# A minibinder on the methionine loop of a Chloroflexota thioredoxin

The target was a thioredoxin from an unclassified Chloroflexota bacterium: MIELTQDNFNKFLSESELPVMVEFGAEWCVPCKRLEPELEKLASQWQNKMVLGHINVDQDADIAAQYMVMGVPTVILIKDGELKERVTGYKSLQSLMDIFGLYLD

The starting design was a 93-residue minibinder: SLSEMSREEILEIIREYREQFLEMLDDGDMSKEEFRGQVIFFRKILRKMADEVEDEELKKKLKRLEREIKRVIRFLDEDEDEDEDEDEDEDED

Modelled complex:
């Protein structure tokens, strides 16, 4: 997962030709630690179909506010500069595939 | 972005999160530390949203909710720490 901050977020979005998935997390967030291995599996299965980034909300809350992220873990998908999906809470690999697979072509 | 969303869309997202959060409390699986982190983060987001929105009625609702969450955080801290409360009730708006 690529670490995203205010310094690189907009450039990262503008340079990506693929859908961008972003996980919002925190060190105090126990379900985030269970979700992150599932996201790594997802990224491996969807290699070359999307890119995966991570935002630590204790270090950067402005991006979270921009996308109406109010709790962690939250996973969003951005395609063509537009927010397509926002999901809060732990999700299994299969659930992630069911939810986000609609946006990958 | 926040500026492209209608008032109804913003309020619906807040309502959905509030319901999810109440379910987490009802289950009792969340540690006190995790609960505190979630509410501190939620309050921070509400404050940032209130600063950004142009709709004055929405801004007032966001500020009111932010204050309610602040009281929840203070209540949690009183359980751990009996520091002197600086309850200054100067309502200047």
């Amino acid at each position: 997962m690529i670490e995203l901050t205010q310094d690189n977020f907009n450039k990262f979005l503008s340079e990506s030709e693929l859908p961008v998935m972003v996980e919002f997390g925190a060190e105090w967030c126990v379900p985030c630690k269970r979700l992150e291995p599932e996201l790594e599996k997802l990224a491996s299965q969807w290699q070359n179909k999307m890119v995966l980034g991570h935002i630590n909300v204790d270090q950067d809350a402005d991006i979270a506010a921009q996308y109406m992220v109010m709790g962690v873990p939250t996973v969003i998908l951005i395609k063509d500069g537009e927010l397509k999906e926002r999901v809060t809470g732990y999700k299994s690999l299969q659930s992630l595939m069911d939810i986000f697979g609609l946006y990958l072509d | 972005s926040l500026s492209e969303m209608s008032r109804e869309e913003i309020l619906e997202i807040i309502r959905e999160y509030r319901e999810q959060f109440l379910e987490m409390l009802d289950d009792g699986d969340m540690s006190k530390e995790e609960f505190r982190g979630q509410v501190i983060f939620f309050r921070k987001i509400l404050r940032k949203m209130a600063d950004e929105v142009e709709d004055e009625e929405l801004k007032k609702k966001l500020k009111r909710l932010e204050r309610e969450i602040k009281r929840v955080i203070r209540f949690l801290d009183e359980d751990e720490d009996e520091d002197e409360d600086e309850d200054e009730d100067e309502d200047e708006d």

The site centred on the target's loop from M68 to P73, which presented two methionines, M68 and M70. Around it lay a helix from A61 to Y67, the W28–P31 segment at the active site, and strands bearing T74, R86 and T88. The binder's N-terminal loop and first helix covered the methionines, while its second helix ran from the target's W28 across to A65.

All structures and binding outcomes here were computed, and none was measured. Each candidate was compared with the current lead, initially the starting design. Substituted residues always belong to the binder, and their contact partners to the target.

## Around the target's M68 and M70

The first candidate carried L2F, in the N-terminal loop, where leucine had rested on the target's M68. It came out behind in the prediction. Phenylalanine reached both A65 and M68, but the binder's I10 lost M68, so the ring may have crowded a neighbour off their shared partner.

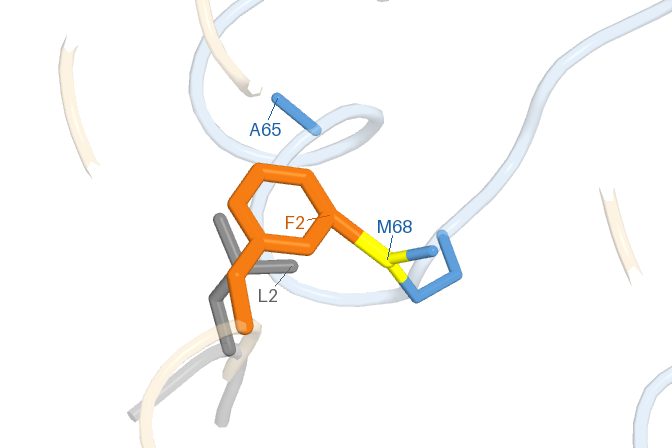
L2F beside the target's A65 and M68, with the old side chain gray, the new one orange and target residues blue. Throughout, dashed lines are the polar contacts of just the one model drawn; the text goes by what most predictions agree on, which may be fewer bonds.

Next came I13W, Y17H, Q38Y and M49L together. On the first helix, I13 had touched M68 and R86, and Y17 had touched M70 and G71. On the second, Q38 had lain against W28 and hydrogen-bonded to the V72 backbone, while M49 met both methionines. The modelled interaction got much weaker. H17 bonded to the M70 backbone, but Y38 lost the V72 bond, W13 touched only M70, and L49 had no stable partner. No single substitution could be blamed.

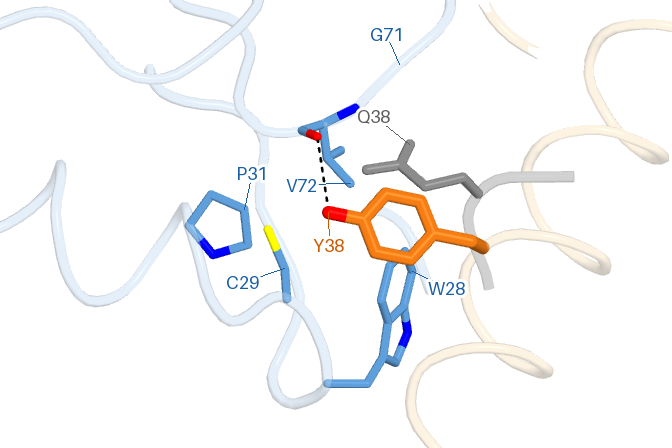
Q38Y among the target's W28, P31, G71 and V72.

I13F alone replaced the isoleucine lying against M68 and R86. It was expected to hurt. The ring met both methionines but left R86, and the binder's I10 and I14 lost their methionine contacts, suggesting that it disturbed the packing along the first helix.

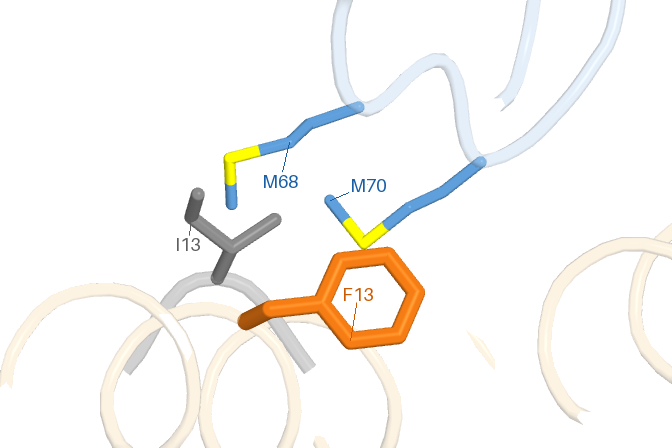
I13F near the target's M68 and M70, with the old binder laid onto the new pose.

L2I exchanged the leucine on M68 for its isomer. The prediction was essentially unchanged. Isoleucine kept that contact, so an aliphatic side chain of the same size apparently served equally well.

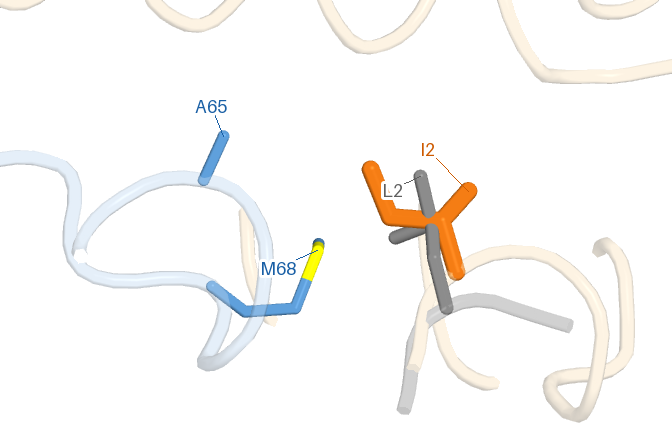
L2I beside the target's A65 and M68.

## The target's A61–Y67 helix and adjoining loop

The next candidate combined Y17H, Q20Y, F41I and I45N. Y17 had covered M70 and G71, and Q20 had grazed T88. F41 had been nestled among V57, A64 and V69 through V72, with I45 against A64, A65 and M70. This design was predicted to bind far more weakly. H17 and N45 made backbone hydrogen bonds and Y20 reached T88 and G89, but neither I41 nor N45 touched A64. A smaller residue and a polar one plausibly filled this greasy centre poorly, although neither was tested alone.

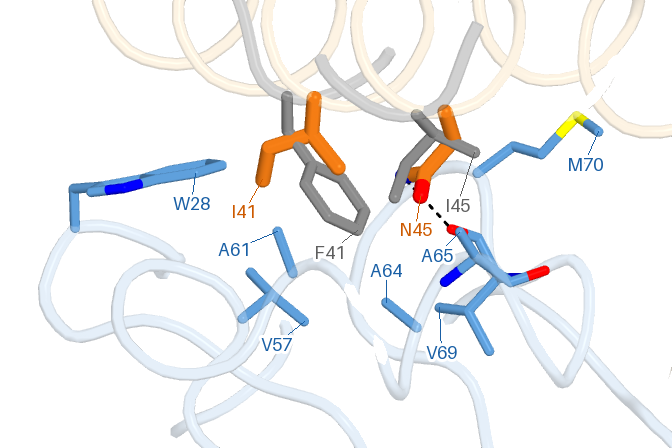
F41I and I45N with the target's V57, A64, A65, V69 and M70.

L2H, I13V, I45L and K48V altered two residues on M68, the isoleucine on A64, A65 and M70, and the lysine that formed a salt bridge with D62. The set underperformed badly in silico. L45 and V48 kept their predecessors' neighbours, but the salt bridge was gone, H2 had no steady partner, and V13 traded R86 for M70. Any of these could have contributed.

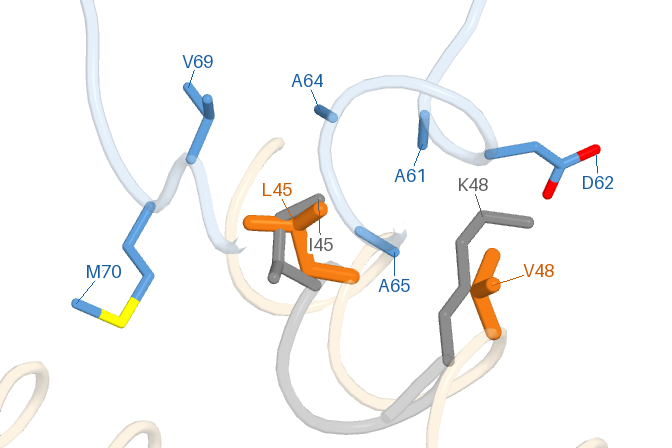
I45L and K48V facing the target's A61, D62, A64, A65 and M70.

Y17K put a lysine in place of the tyrosine on M70 and G71. The modelled interaction got weaker. Lysine kept only M70, and its positive charge may have been unwelcome beside that hydrophobic residue and near the target's R86.

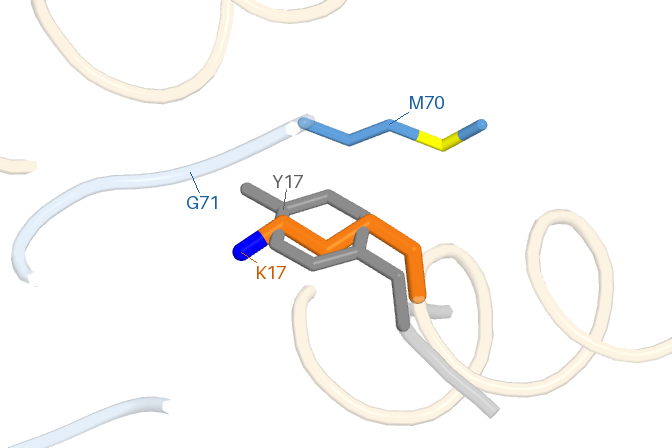
Y17K over the target's M70 and G71.

I14V, Y17Q, G37R and M49F followed. The old I14, Y17 and M49 had all touched M70, while G37 had only brushed W28. The candidate came out behind in the prediction. All three replacements on M70 kept it, F49 added A65, and R37 lay against W28. Q17 lost G71, but the contacts offered no clear explanation.

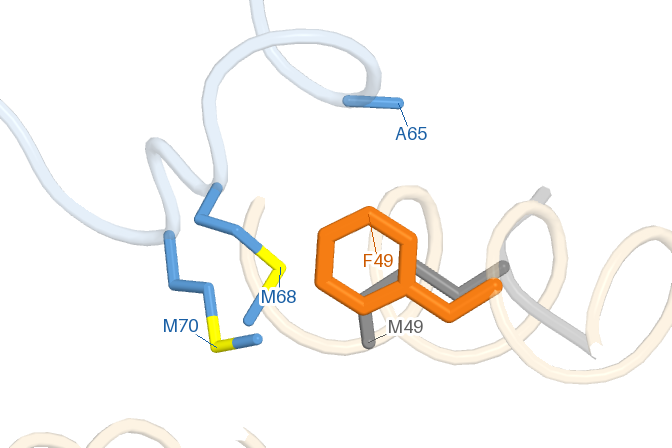
M49F beside the target's A65, M68 and M70.

## The target's W28 and the loop's flanks

S1D, L2I, E34R and Q38M changed both ends of the interface. S1 had skimmed Q66, L2 had touched M68, E34 had rested on P31, and Q38 had held W28 and the V72 backbone. Predicted binding was much weaker, and the complex could not be modelled with confidence. There were no reliable new contacts to read, though a methionine side chain could not have reproduced glutamine's hydrogen bond.

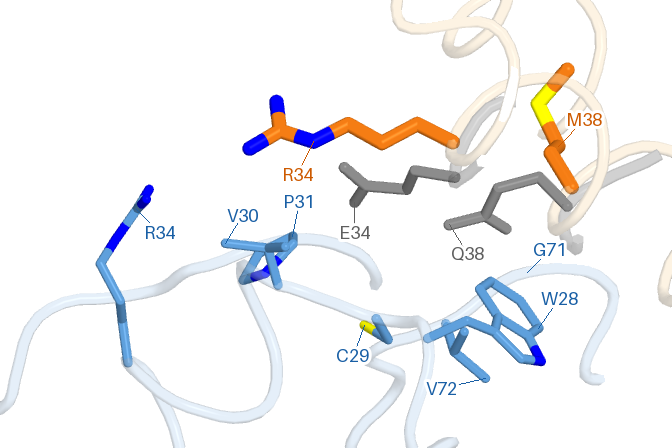
E34R and Q38M near the target's W28, P31 and V72, with the variant laid onto the earlier design's pose.

I10V, I13L, Q20M and Q38G replaced two isoleucines on M68, the glutamine near T88 and the glutamine bonded to V72. Together they were expected to hurt considerably. V10 lost its hold, L13 exchanged R86 for M70, and M20 made only glancing contacts. G38 had no side chain to bond with V72, so the loss was plausibly shared between the two helices.

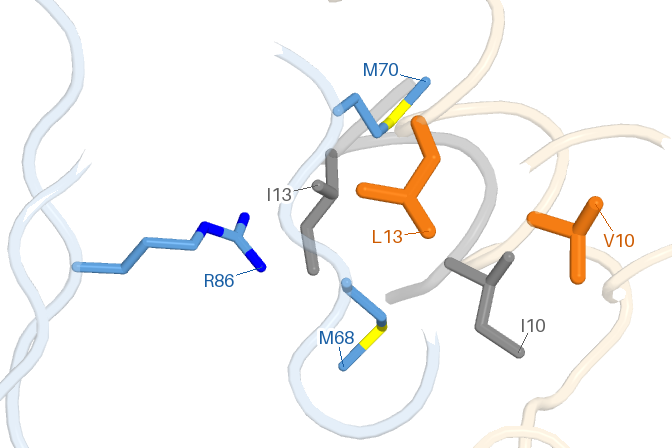
I13L and I10V with the target's M68, M70 and R86.

Y17Q, now alone, replaced the ring over M70 and G71. It came out level in the prediction. Like lysine, glutamine kept only M70, suggesting that lysine's trouble lay more in its charge than in losing G71.

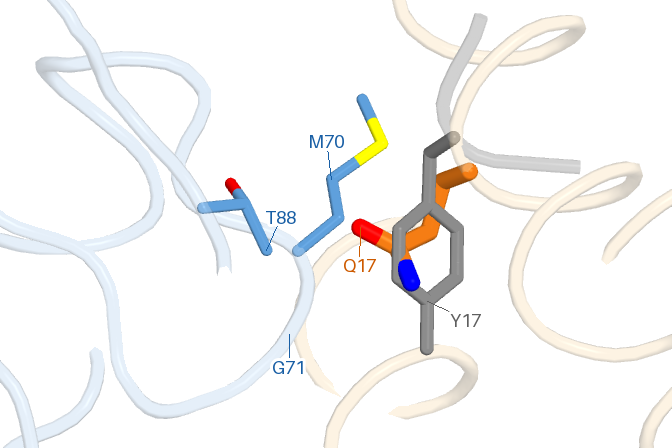
Y17Q near the target's M70, G71 and T88.

F42L trimmed a second-helix residue whose only partner was M70. The modelled interaction held steady. Leucine still reached M70, so an aromatic ring seemed unnecessary there.

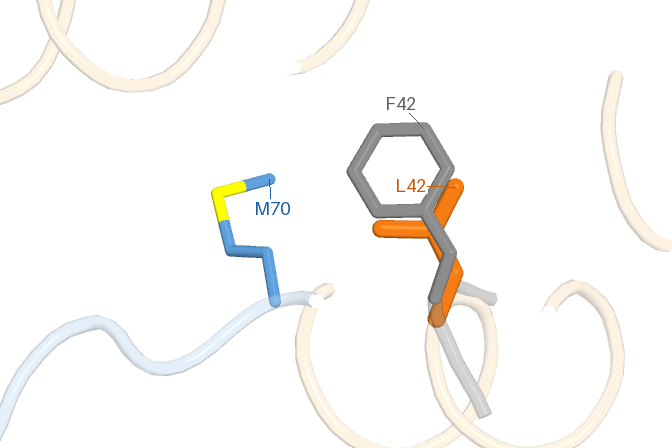
F42L beside the target's M70.

G37K added a side chain where the second helix had only brushed W28. This candidate outperformed the starting design in silico and became the current lead. Lysine lay against the tryptophan, probably giving the exposed ring useful cover. The binder's L2 also gained a backbone hydrogen bond to Q66, and its Y17 reached V69 and bonded to T74, hinting that the whole binder had settled differently.

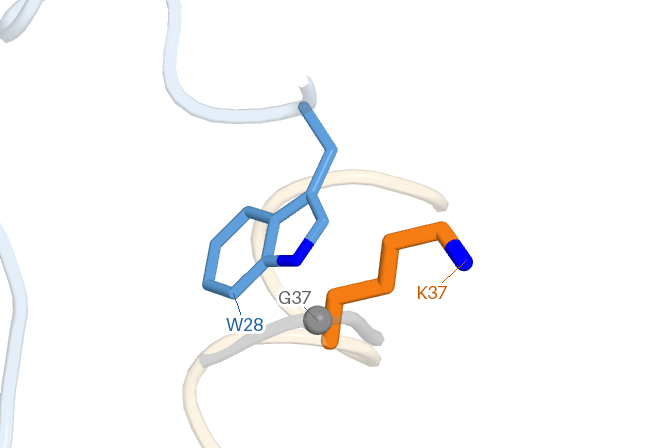
G37K beside the target's W28.

## Both binder helices, from the target's M68 to W28

With K37 in place, the next candidate added F42M, M49L, E68I and E84P. F42 had touched M70 and M49 both methionines, while the binder's E68 and E84 had no steady partners. It was predicted to bind more tightly, and all four substitutions were carried forward in the new current lead. L49 spanned A65, M68 and M70, M42 only grazed M70, and I68 and P84 stayed off the interface. The binder's Y17 also gained a hydrogen bond to R86. Better packing at 49 was one possible cause, but M49L was never isolated and had appeared earlier in a losing set.

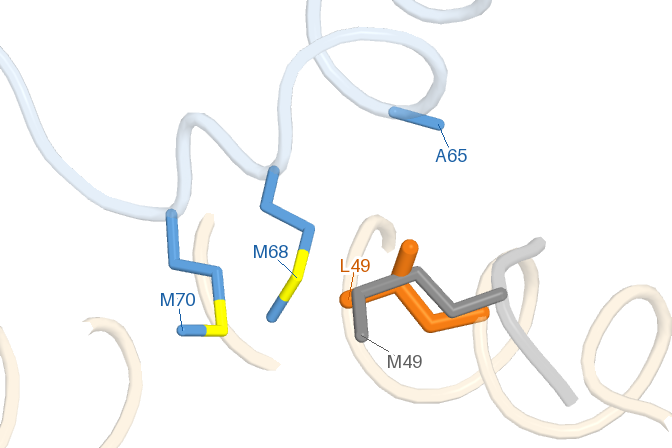
M49L with the target's A65, M68 and M70.

I13W, I14V, Y17W and Q38R came next. I13 had touched M68 and R86, I14 had skimmed the methionines, Y17 had bonded to T74 and R86, and Q38 to the V72 backbone. The candidate came out far behind in the prediction. R38 preserved the V72 bond, but W17 kept only M70, W13 traded R86 for M70, and V14 had no steady contact. Two tryptophans a turn apart may have been too bulky.

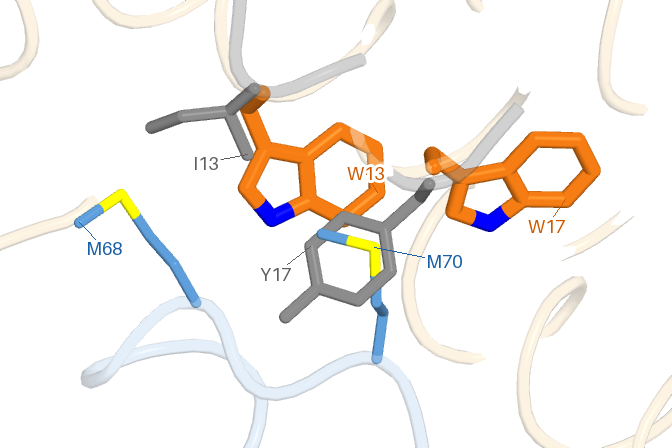
Y17W and I13W near the target's M68 and M70, with the old binder laid onto the new pose.

R18Y changed a first-helix residue with no stable target partner. It was expected neither to help nor to hurt. Tyrosine also stayed clear of the target, which probably explained the indifference.

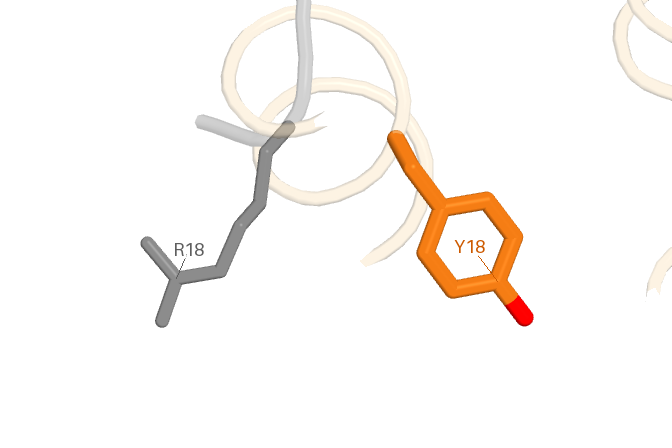
R18Y, with no target residue close enough to be drawn.

I13M put a flexible, unbranched chain at the position touching M68 and R86. The modelled interaction got markedly weaker. Methionine kept both partners, but the binder's Y17 lost V69 and its bond to T74. Since phenylalanine had also fared poorly, isoleucine's particular shape may have helped seat the helix.

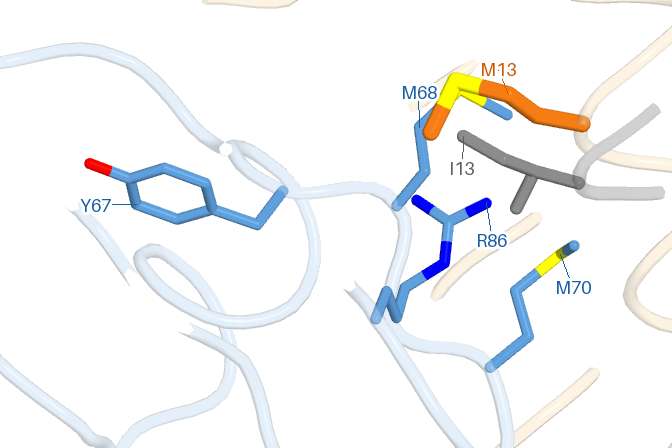
I13M among the target's Y67, M68, M70 and R86.

K37M removed the charge from the side chain on W28. Predicted binding stayed about the same, and lysine was retained. Methionine still lay on the ring, suggesting that coverage mattered more than charge.

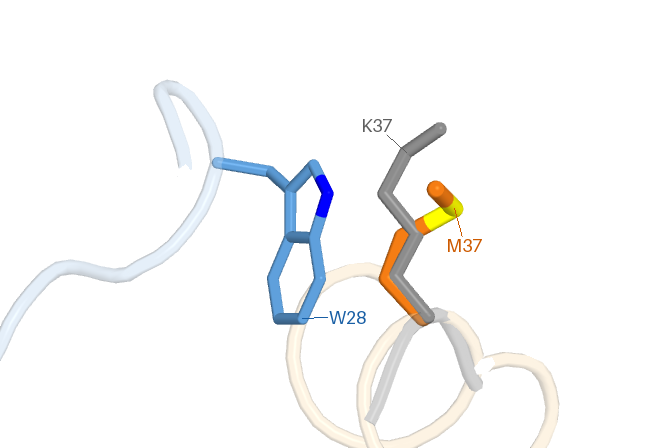
K37M beside the target's W28.

Another candidate joined I14F, E34V, K48A and L49F. I14 had skimmed the methionines, E34 had bonded to the V30 backbone, K48 had paired with D62, and L49 had spanned A65, M68 and M70. It underperformed heavily in silico. F14 met both methionines and V34 touched W28, but the V30 bond and the salt bridge vanished, and F49 kept only M68. The new hydrophobic contacts apparently could not offset those losses.

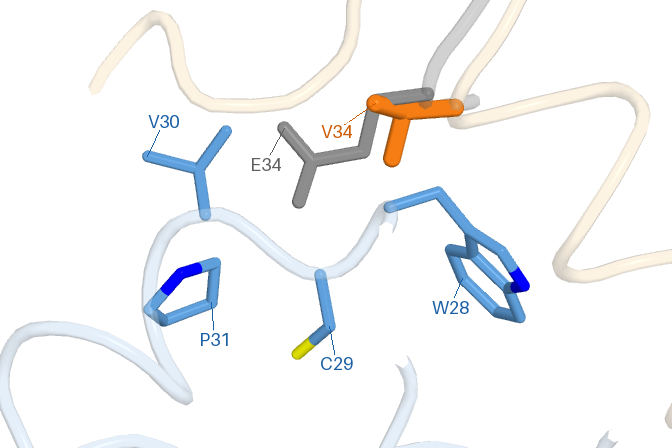
E34V near the target's W28, C29, V30 and P31.

## The whole interface

The best design carried G37K, F42M, M49L, E68I and E84P. It came out ahead of the start in the prediction, with a confidently modelled interface.

Its sequence was: SLSEMSREEILEIIREYREQFLEMLDDGDMSKEEFRKQVIFMRKILRKLADEVEDEELKKKLKRLERIIKRVIRFLDEDEDEDPDEDEDEDED

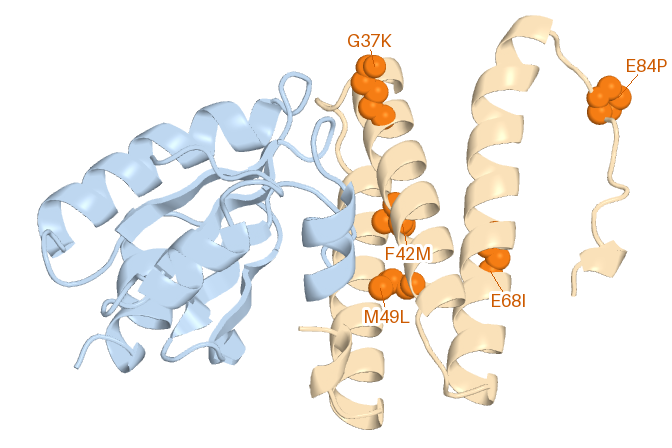
The final complex, with the target pale blue, the binder pale orange and the side chains that differ from the start as orange spheres.

The predictions favored a close, largely aliphatic fit around the target's M68 and M70, supplied by the binder's L2, M5, I10, I13 and L49. Isoleucine was preferred at 13, and leucine or isoleucine at 2, with phenylalanine disfavored at both. The binder's F41 and I45 filled the hydrophobic centre by the target's A64 and M70, while a long side chain at 37, lysine or methionine, suited the target's W28.

Around that core, the predictions favored keeping the binder's polar anchors: Y17 to T74 and R86, E34 to the V30 backbone, Q38 to the V72 backbone, and K48 to D62. The evidence for positions 34, 38, 41, 45 and 48 came only from combined substitutions, and glutamine could stand in at 17 in the starting design. The main things to avoid, by these predictions, were reshaping I13, placing lysine at 17, and giving up hydrogen bonds or the salt bridge for extra hydrophobic contact.